Student: The target is the TdcF protein from Enterococcus: MAIYTDTKIAQGPFLFISGQTPSQDGATPEDPQEQTTIVLKKIEQLLSANQLSWSSVVKMTVFLTDAAYLAAVRTAFTTILAENKPAMSLVIVAGLVAPEFKVEIDAQATLA

The starting antibody Fv is: VH: QVQLQESGPGLVKPSETLSLTCTVSGFSSRDYFDHWVRQAPGKGLEWLGVIYSNGGTTYNTPFTSRLTISVDTSKNQFSLKLSSVTAADTAVYYCARQEGKSIDHWGQGTLVTVSS VL: EIVLTQSPDFQSVTPKEKVTITCRASQSVFIRLHWYQQKPDQSPKLLIKHASTLESGIPSRFSGSGSGTDFTLTINSLEAEDAATYYCQQNIGWPTTFGQGTKLEIK

Co-folded model of the target and the binder:
């Protein structure tokens, strides 16, 4: 099942969410699905702090350090975003700011 | 259609804890926030706080030391506890649901009187 | 905290008149401004969401306009059943706040 849509039309104003890392309370789990879950729940908390939810999300960019993590990432997205499908770029990068980080995600949402 | 109903004691003694429950029924979207709002007799609406679907809460500043909002998902209920009440806490208490970006479902309200 | 100031606090109105109520925010709330009607001894009812979008089931004589800091609720051709208190509410972020209310009474 696709976790994204090819296009999404939206109106401003927009909320831009900085990339969220898989660190929580000074710890980063080894498992990439757990890492993705932490990242997505941090984004959800930022959305809630602005009175938004996953249905408000227009675009996400997913940064992975290894293609082997893709299935774990898709599972976390399906579980947490359910039927909500943002536009998405998913890319493999040479590294993230800490060597234990396997995933980082940013997001853009609409206030409209 | 979502329906909300407040329940709990209508009379609470000063210094005790006001405790209310809101029962939610009907079909609802997954994108919701559950609020408590009160209205003192003859006064306007005062927002107390909110519980998110993930269990997080945000309380209005005057209530941060006295207010607890919690949820029981198995019963489709969320609750309010307001400790150390005084006569100033006498009001009609509403539970309300925000689906998406606006509050679109309100309970009928319940009067709570704080009196000896 | 974002303060919402409504005007007027009270207005006595005649049926079939056009009524205008304003809400001014102390800082920009973009379009995250909503209007509620509260009849005596009833709970609030959502009328207008996102400044100008009429809620389903609300008569078309109600309309809203504005963005940023200045908002207007308009009742075109007032009916007797519209006697109520009207509140604006902003939810650009936490805490959400309500205006102090505008009471409309029928002459």
């Amino acid at each position: 099942m696709a976790i994204y849509t090819d296009t999404k039309i939206a109106q401003g104003p927009f909320l831009f969410i900085s990339g969220q890392t898989p660190s929580q309370d000074g710890a980063t789990p080894e498992d990439p699905q757990e890492q993705t879950t932490i990242v997505l729940k941090k984004i959800e908390q930022l959305l809630s702090a602005n009175q938004l939810s996953w249905s408000s999300v227009v675009k996400m960019t997913v940064f992975l350090t290894d293609a082997a993590y893709l299935a774990a990432v898709r599972t976390a997205f399906t579980t947490i975003l359910a039927e909500n499908k943002p536009a998405m770029s998913l890319v493999i990068v040479a590294g993230l700011v800490a060597p234990e980080f396997k995933v980082e995600i940013d997001a853009q949402a609409t206030l409209a | 259609q979502v329906q909300l109903q407040e329940s709990g004691p209508g009379l609470v003694k000063p210094s005790e804890t006001l405790s209310l429950t809101c029962t939610v029924s009907g079909f609802s979207s997954r994108d919701y926030f559950d609020h408590w709002v009160r209205q003192a007799p003859g006064k306007g609406l005062e927002w107390l706080g909110v519980i998110y679907s993930n269990g997080g809460t945000t309380y209005n500043t005057p209530f941060t030391s006295r207010l607890t909002i919690s949820v029981d998902t198995s019963k489709n209920q969320f609750s309010l506890k307001l400790s150390s009440v005084t006569a100033a806490d006498t009001a009609v208490y509403y539970c309300a649901r925000q689906e998406g970006k606006s509050i679109d479902h309100w309970g009928q309200g319940t009067l709570v009187t704080v009196s000896s | 905290e974002i303060v919402l100031t409504q005007s007027p606090d009270f207005q006595s109105v005649t049926p079939k008149e056009k009524v205008t109520i304003t809400c001014r925010a102390s800082q920009s709330v973009f379009i995250r401004l909503h209007w509620y009607q509260q009849k005596p001894d009833q709970s609030p009812k959502l009328l207008i969401k996102h400044a100008s979008t009429l809620e389903s089931g609300i008569p078309s004589r109600f309309s809203g306009s504005g963005s940023g800091t200045d908002f207007t609720l308009t009742i075109n051709s007032l009916e007797a059943e519209d006697a109520a208190t009207y509140y604006c509410q902003q939810n650009i972020g936490w805490p959400t706040t309500f205006g102090q209310g505008t009471k409309l009474e029928i002459k």

Where do they meet?

Tutor: At a helical stretch around target Ser48, the adjoining loop with Gln51, and loop residues including Pro13 and Leu111. Numbering is sequential along each chain; antibody residues are marked heavy or light, and all others are the target's. Every structure and binding change here is a computational prediction, not an observation.

Student: What does heavy D31T with light R32S do?

Tutor: Heavy Asp31 rests against Ser53, and light Arg32 hydrogen-bonds to the Gln51 backbone. The pair gives a large predicted loss. No reliable pose emerges, and neither mutation can be singled out.

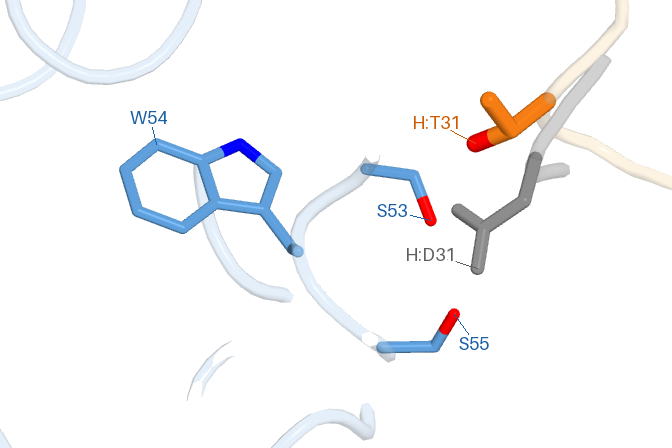
Heavy D31T near Ser53, Trp54 and Ser55, with the old side chain gray, the new one orange and target residues blue. These views use one predicted model apiece and draw its polar contacts as dashes; the text follows the consensus of the predictions, so the two can differ.

Student: And heavy R30K?

Tutor: Heavy Arg30 forms a salt bridge with Glu83. Computed binding stays about level. Lysine makes no lasting contact, which suggests the bridge contributes little.

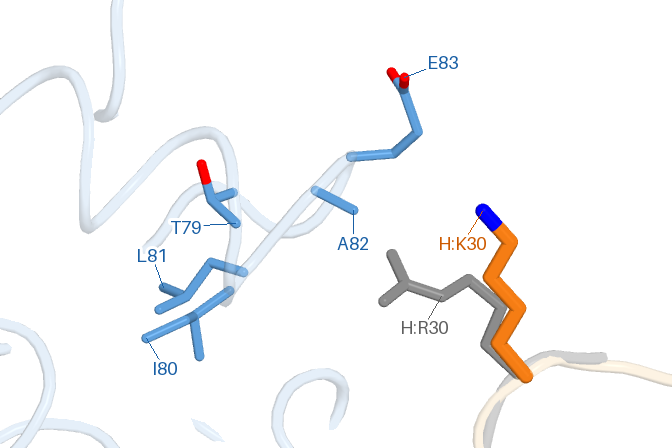
Heavy R30K beside target Thr79 through Glu83.

Student: What about heavy R30F/F33Y?

Tutor: Besides that arginine, this replaces heavy Phe33 in CDR-H1, which lies against Ser48 and Gln51. The modelled interface deteriorates sharply, leaving no dependable pose. The added hydroxyl may fit poorly, but either mutation could be responsible.

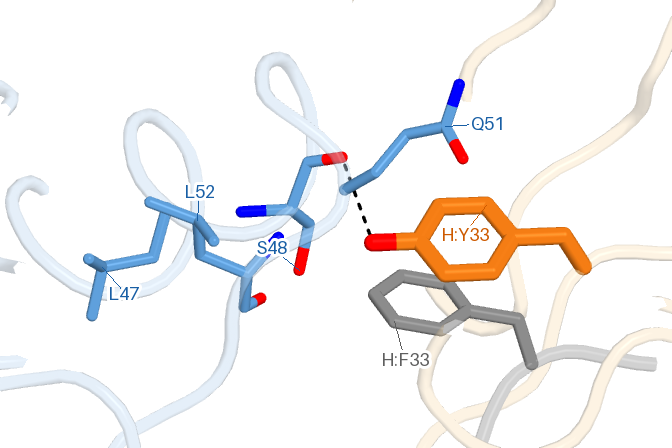
Heavy F33Y with target Leu47, Ser48, Gln51 and Leu52.

Student: How does heavy N54S fare?

Tutor: Heavy Asn54, in CDR-H2, only grazes Glu44. The design is predicted to bind more tightly and becomes the parent sequence. Serine packs against Glu44 and hydrogen-bonds to Ser48 and, through its backbone, to Gln45, so a smaller polar residue probably sits better against the helix. Heavy Arg30 also gains a bond to the Thr79 backbone, while heavy Asp31 comes close to the like-charged Glu44.

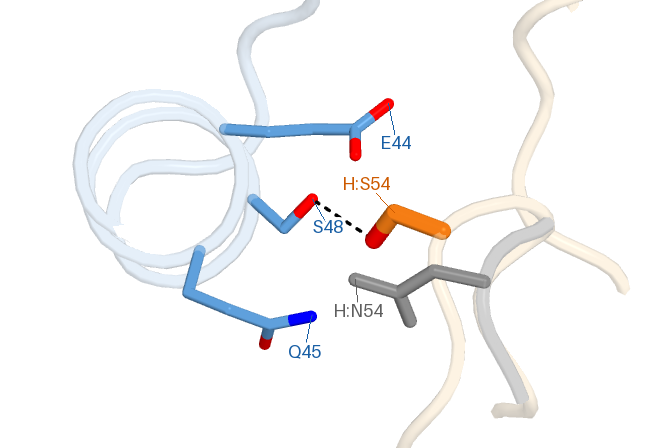
Heavy N54S with target Glu44, Gln45 and Ser48.

Student: What happens with heavy F33L?

Tutor: This replaces just the ring lying on Ser48 and Gln51. Computed binding goes down steeply. The pose is uncertain, but branched leucine plausibly cannot supply the same flat packing surface.

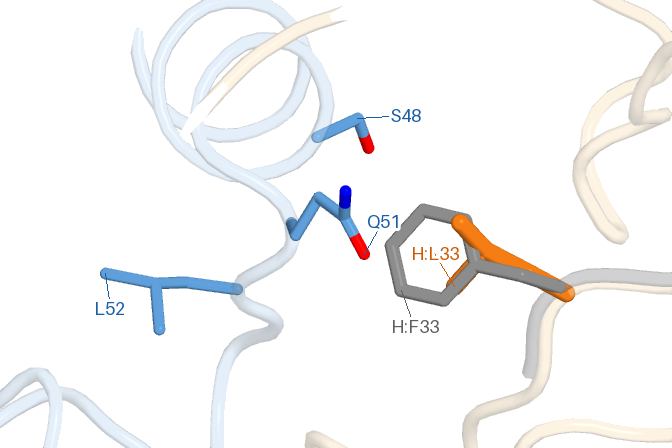
Heavy F33L laid onto the parent's pose, near target Ser48, Gln51 and Leu52.

Student: And light W94T?

Tutor: Light Trp94, in CDR-L3, covers Ala49 and Gln51 and hydrogen-bonds to the Ser48 backbone. The mutation is computed to be strongly unfavorable, with no trustworthy pose. Threonine is probably too small to cover that patch.

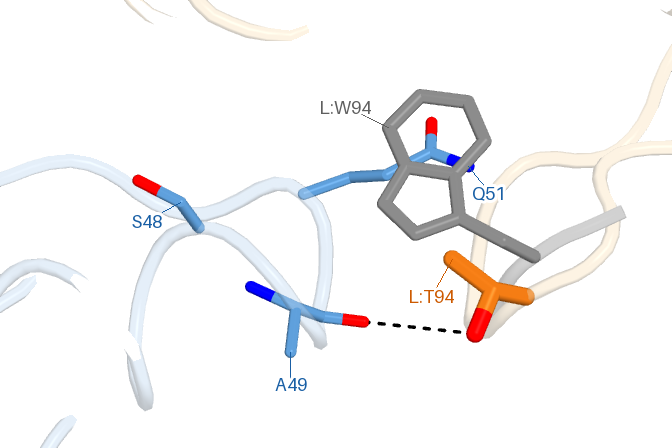
Light W94T with target Ser48, Ala49 and Gln51.

Student: What about light W94F?

Tutor: The same tryptophan contacts are at stake. Predicted binding is essentially unchanged, and the parent sequence stays. Phenylalanine keeps the packing on Ala49 and Gln51 without the hydrogen bond, so the aromatic surface appears to matter more.

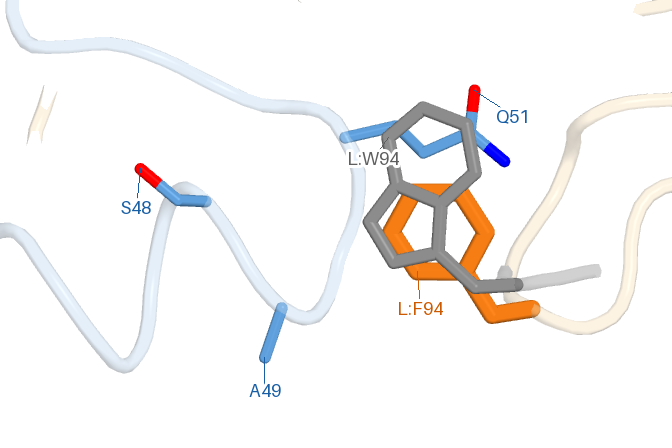
Light W94F with target Ser48, Ala49 and Gln51.

Student: What does heavy G55K do?

Tutor: The backbone of heavy Gly55 hydrogen-bonds to Gln45. The result is a large predicted loss. Lysine finds no stable partner, and heavy Ser54 loses its contacts with Glu44 and Ser48. Glycine may permit a loop shape that positions its neighbor.

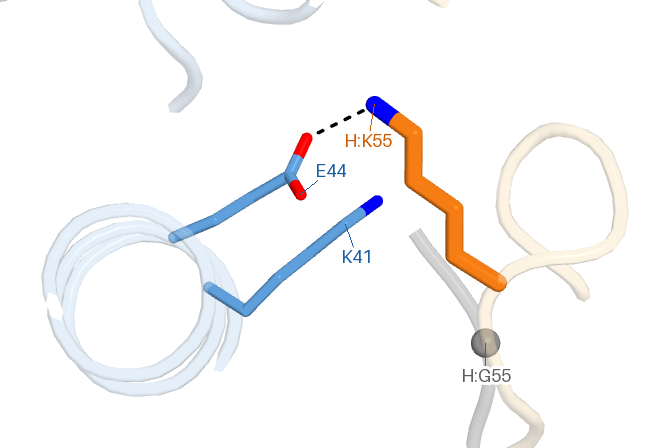
Heavy G55K near target Lys41 and Glu44.

Student: And light N91L?

Tutor: Light Asn91, in CDR-L3, touches Gln51 and hydrogen-bonds to it. This design is predicted to bind far more weakly and cannot be placed with confidence. Leucine is similar in size but nonpolar, which likely leaves the target's amide short of a partner.

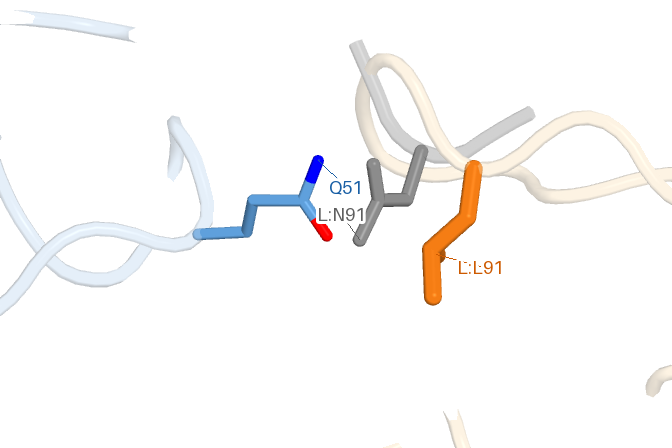
Light N91L beside target Gln51.

Student: How about heavy Y52S with light W94N?

Tutor: Heavy Tyr52 leans on Ser48, whose backbone bonds to light Trp94. The modelled interface deteriorates. Heavy Ser52 hydrogen-bonds to Ser48, but light Asn94 hardly reaches Ala49, and heavy Arg30 loses its contacts with Thr79 and Ala82. The new bond seemingly cannot offset the lost packing, though each mutation's share is unknown.

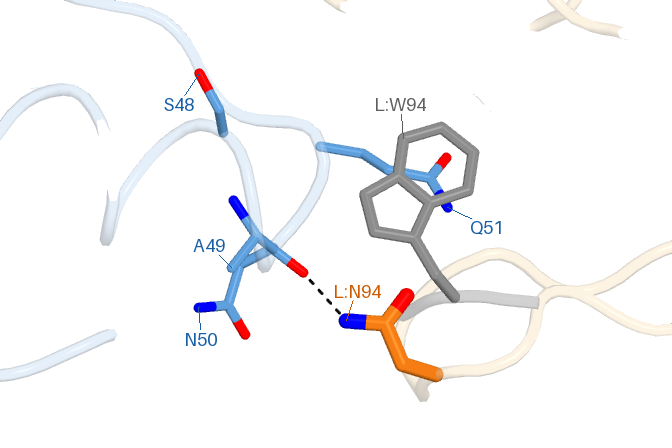
Light W94N with target Ser48 through Gln51.

Student: What comes of heavy Q98T?

Tutor: Heavy Gln98, in CDR-H3, bonds to Gln51 in the starting design but only brushes it in the parent sequence. Computed binding goes up, and the mutation is carried forward. Threonine has no persistent target contact. Light Phe30 gains packing on Leu111 and Ala112, while heavy Lys101 and light Ile31 lose contacts at that end of the target. These shifts do not clearly explain the gain.

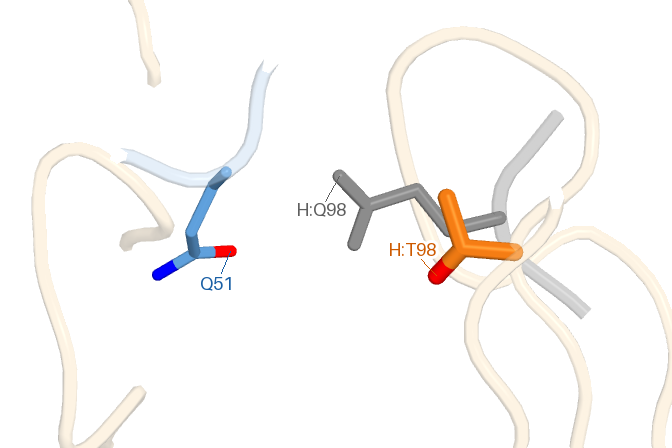
Heavy Q98T beside target Gln51.

Student: And heavy D31S/T98R?

Tutor: Heavy Asp31 touches Ser53 and sits near Glu44, while heavy Thr98 holds nothing steadily. The modelled interface improves greatly, making this the parent sequence. Arginine hydrogen-bonds to both the backbone and side chain of Gln51, and serine just skims Ser53. Longer reach and relief of charge repulsion may both help, but neither mutation is tested alone.

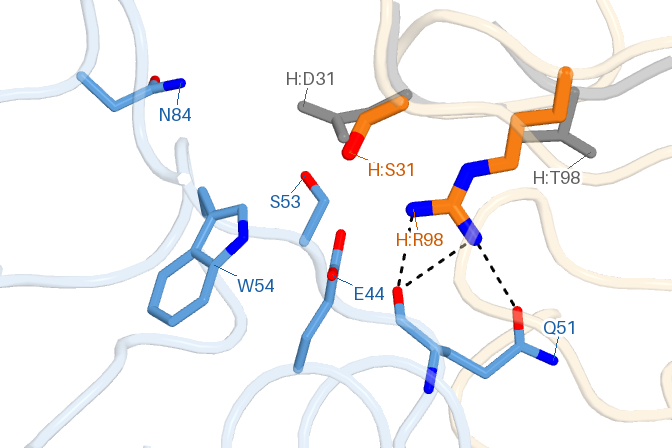
Heavy D31S/T98R with target residues including Glu44, Gln51 and Ser53.

Student: What does light W94T do in this background?

Tutor: The tryptophan still contacts Ser48, Ala49 and Gln51. Again there is a large predicted loss. Threonine scarcely meets Ala49 and Gln51, and heavy Arg98 loses its bond to the Gln51 side chain, although heavy Phe33 picks up Leu52. The tryptophan ring may help hold Gln51 in place for other partners.

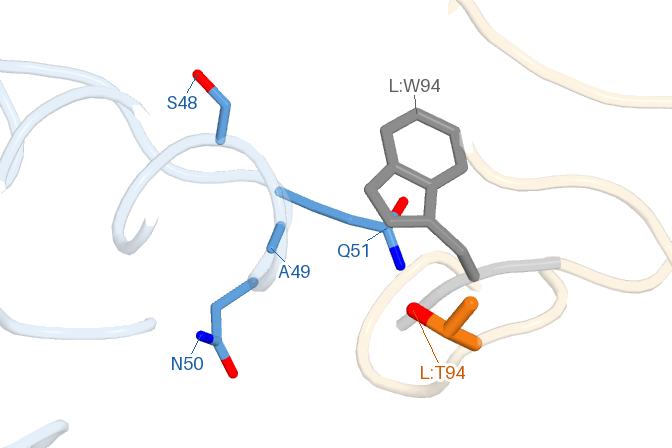
Light W94T with target Ser48 through Gln51.

Student: And light R32S alone?

Tutor: Light Arg32, in CDR-L1, now bonds to the backbones of Gln51 and Leu111 and lies against Leu111. Computed binding goes down sharply. Serine retains only the Leu111 hydrogen bond, apparently being too short to bridge the two target segments.

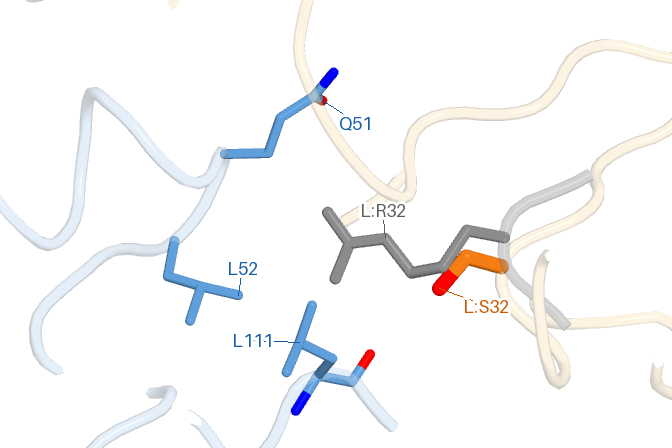
Light R32S with target Gln51, Leu52 and Leu111.

Student: What about heavy S54K?

Tutor: Heavy Ser54 engages Glu44, Gln45 and Ser48. The mutation is computed to be highly unfavorable. Lysine forms a salt bridge with Glu44, which heavy Tyr52 now also contacts, but the bonds to Gln45 and Ser48 disappear. Since asparagine also trails serine, a compact fit seems to count for more here than charge pairing.

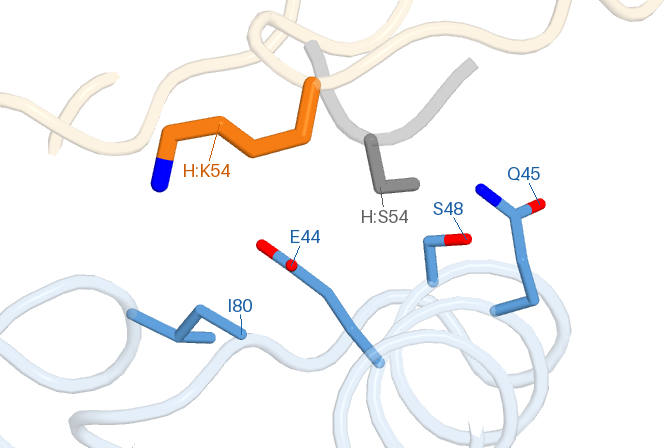
Heavy S54K with target Glu44, Gln45, Ser48 and Ile80.

Student: How does light F30H/T96Y fare?

Tutor: Light Phe30 spreads over Gly12, Pro13, Leu111 and Ala112, while light Thr96 only grazes Gln51. The design is predicted to bind much more weakly. Histidine keeps only Pro13. Tyrosine hydrogen-bonds to Gln51, but the light Gly93 backbone loses its own bond there. Reduced packing, crowding around Gln51 or both could be the cause.

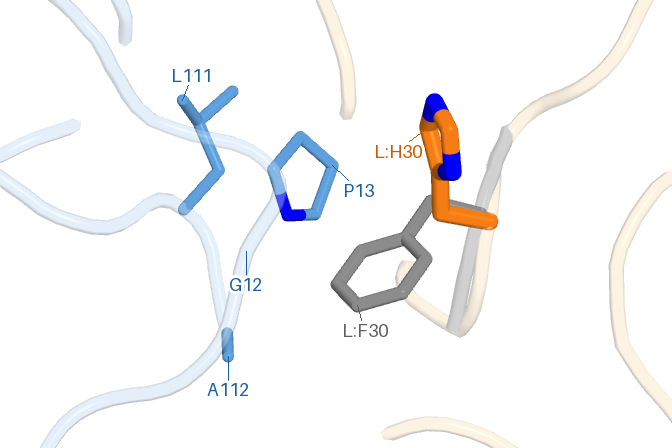
Light F30H with target Gly12, Pro13, Leu111 and Ala112.

Student: Which design ranks best overall?

Tutor: The one carrying heavy D31S/N54S/Q98R relative to the start, with a large predicted gain and a confidently modelled interface: VH: QVQLQESGPGLVKPSETLSLTCTVSGFSSRSYFDHWVRQAPGKGLEWLGVIYSSGGTTYNTPFTSRLTISVDTSKNQFSLKLSSVTAADTAVYYCARREGKSIDHWGQGTLVTVSS VL: EIVLTQSPDFQSVTPKEKVTITCRASQSVFIRLHWYQQKPDQSPKLLIKHASTLESGIPSRFSGSGSGTDFTLTINSLEAEDAATYYCQQNIGWPTTFGQGTKLEIK

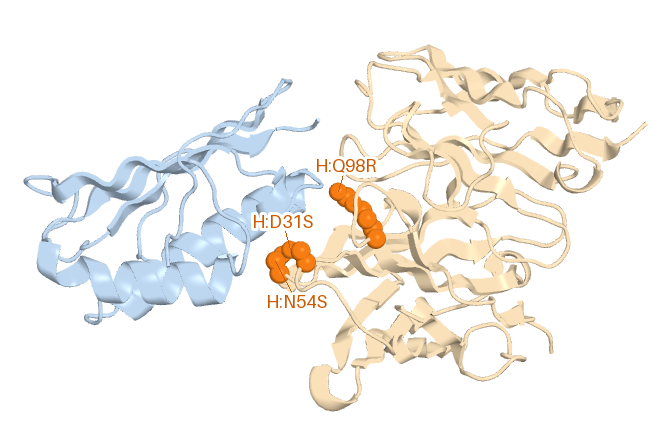
The final complex, target pale blue and antibody pale orange, with side chains that differ from the start as orange spheres.

Student: So what does this target want from a binder?

Tutor: The predictions favor surrounding Gln51 with hydrogen-bond partners: long arginines at heavy 98 and light 32, and the backbone of light Gly93. They also favor keeping light Asn91 over leucine.

Aromatic rings supply the packing. Heavy Phe33 and heavy Tyr52 lie on Ser48, tryptophan or phenylalanine at light 94 covers Ala49 and Gln51, and light Phe30 covers the patch around Pro13 and Leu111. Against the helix, small residues are preferred, with serine at heavy 54 and glycine at heavy 55. A neutral residue at heavy 31 may help near Glu44.

The predictions argue against replacing the rings at heavy 33 or light 94 with smaller nonaromatic side chains, shortening light Arg32, or putting lysine at heavy 54 or 55. A new salt bridge or hydrogen bond need not raise predicted affinity when it displaces existing contacts.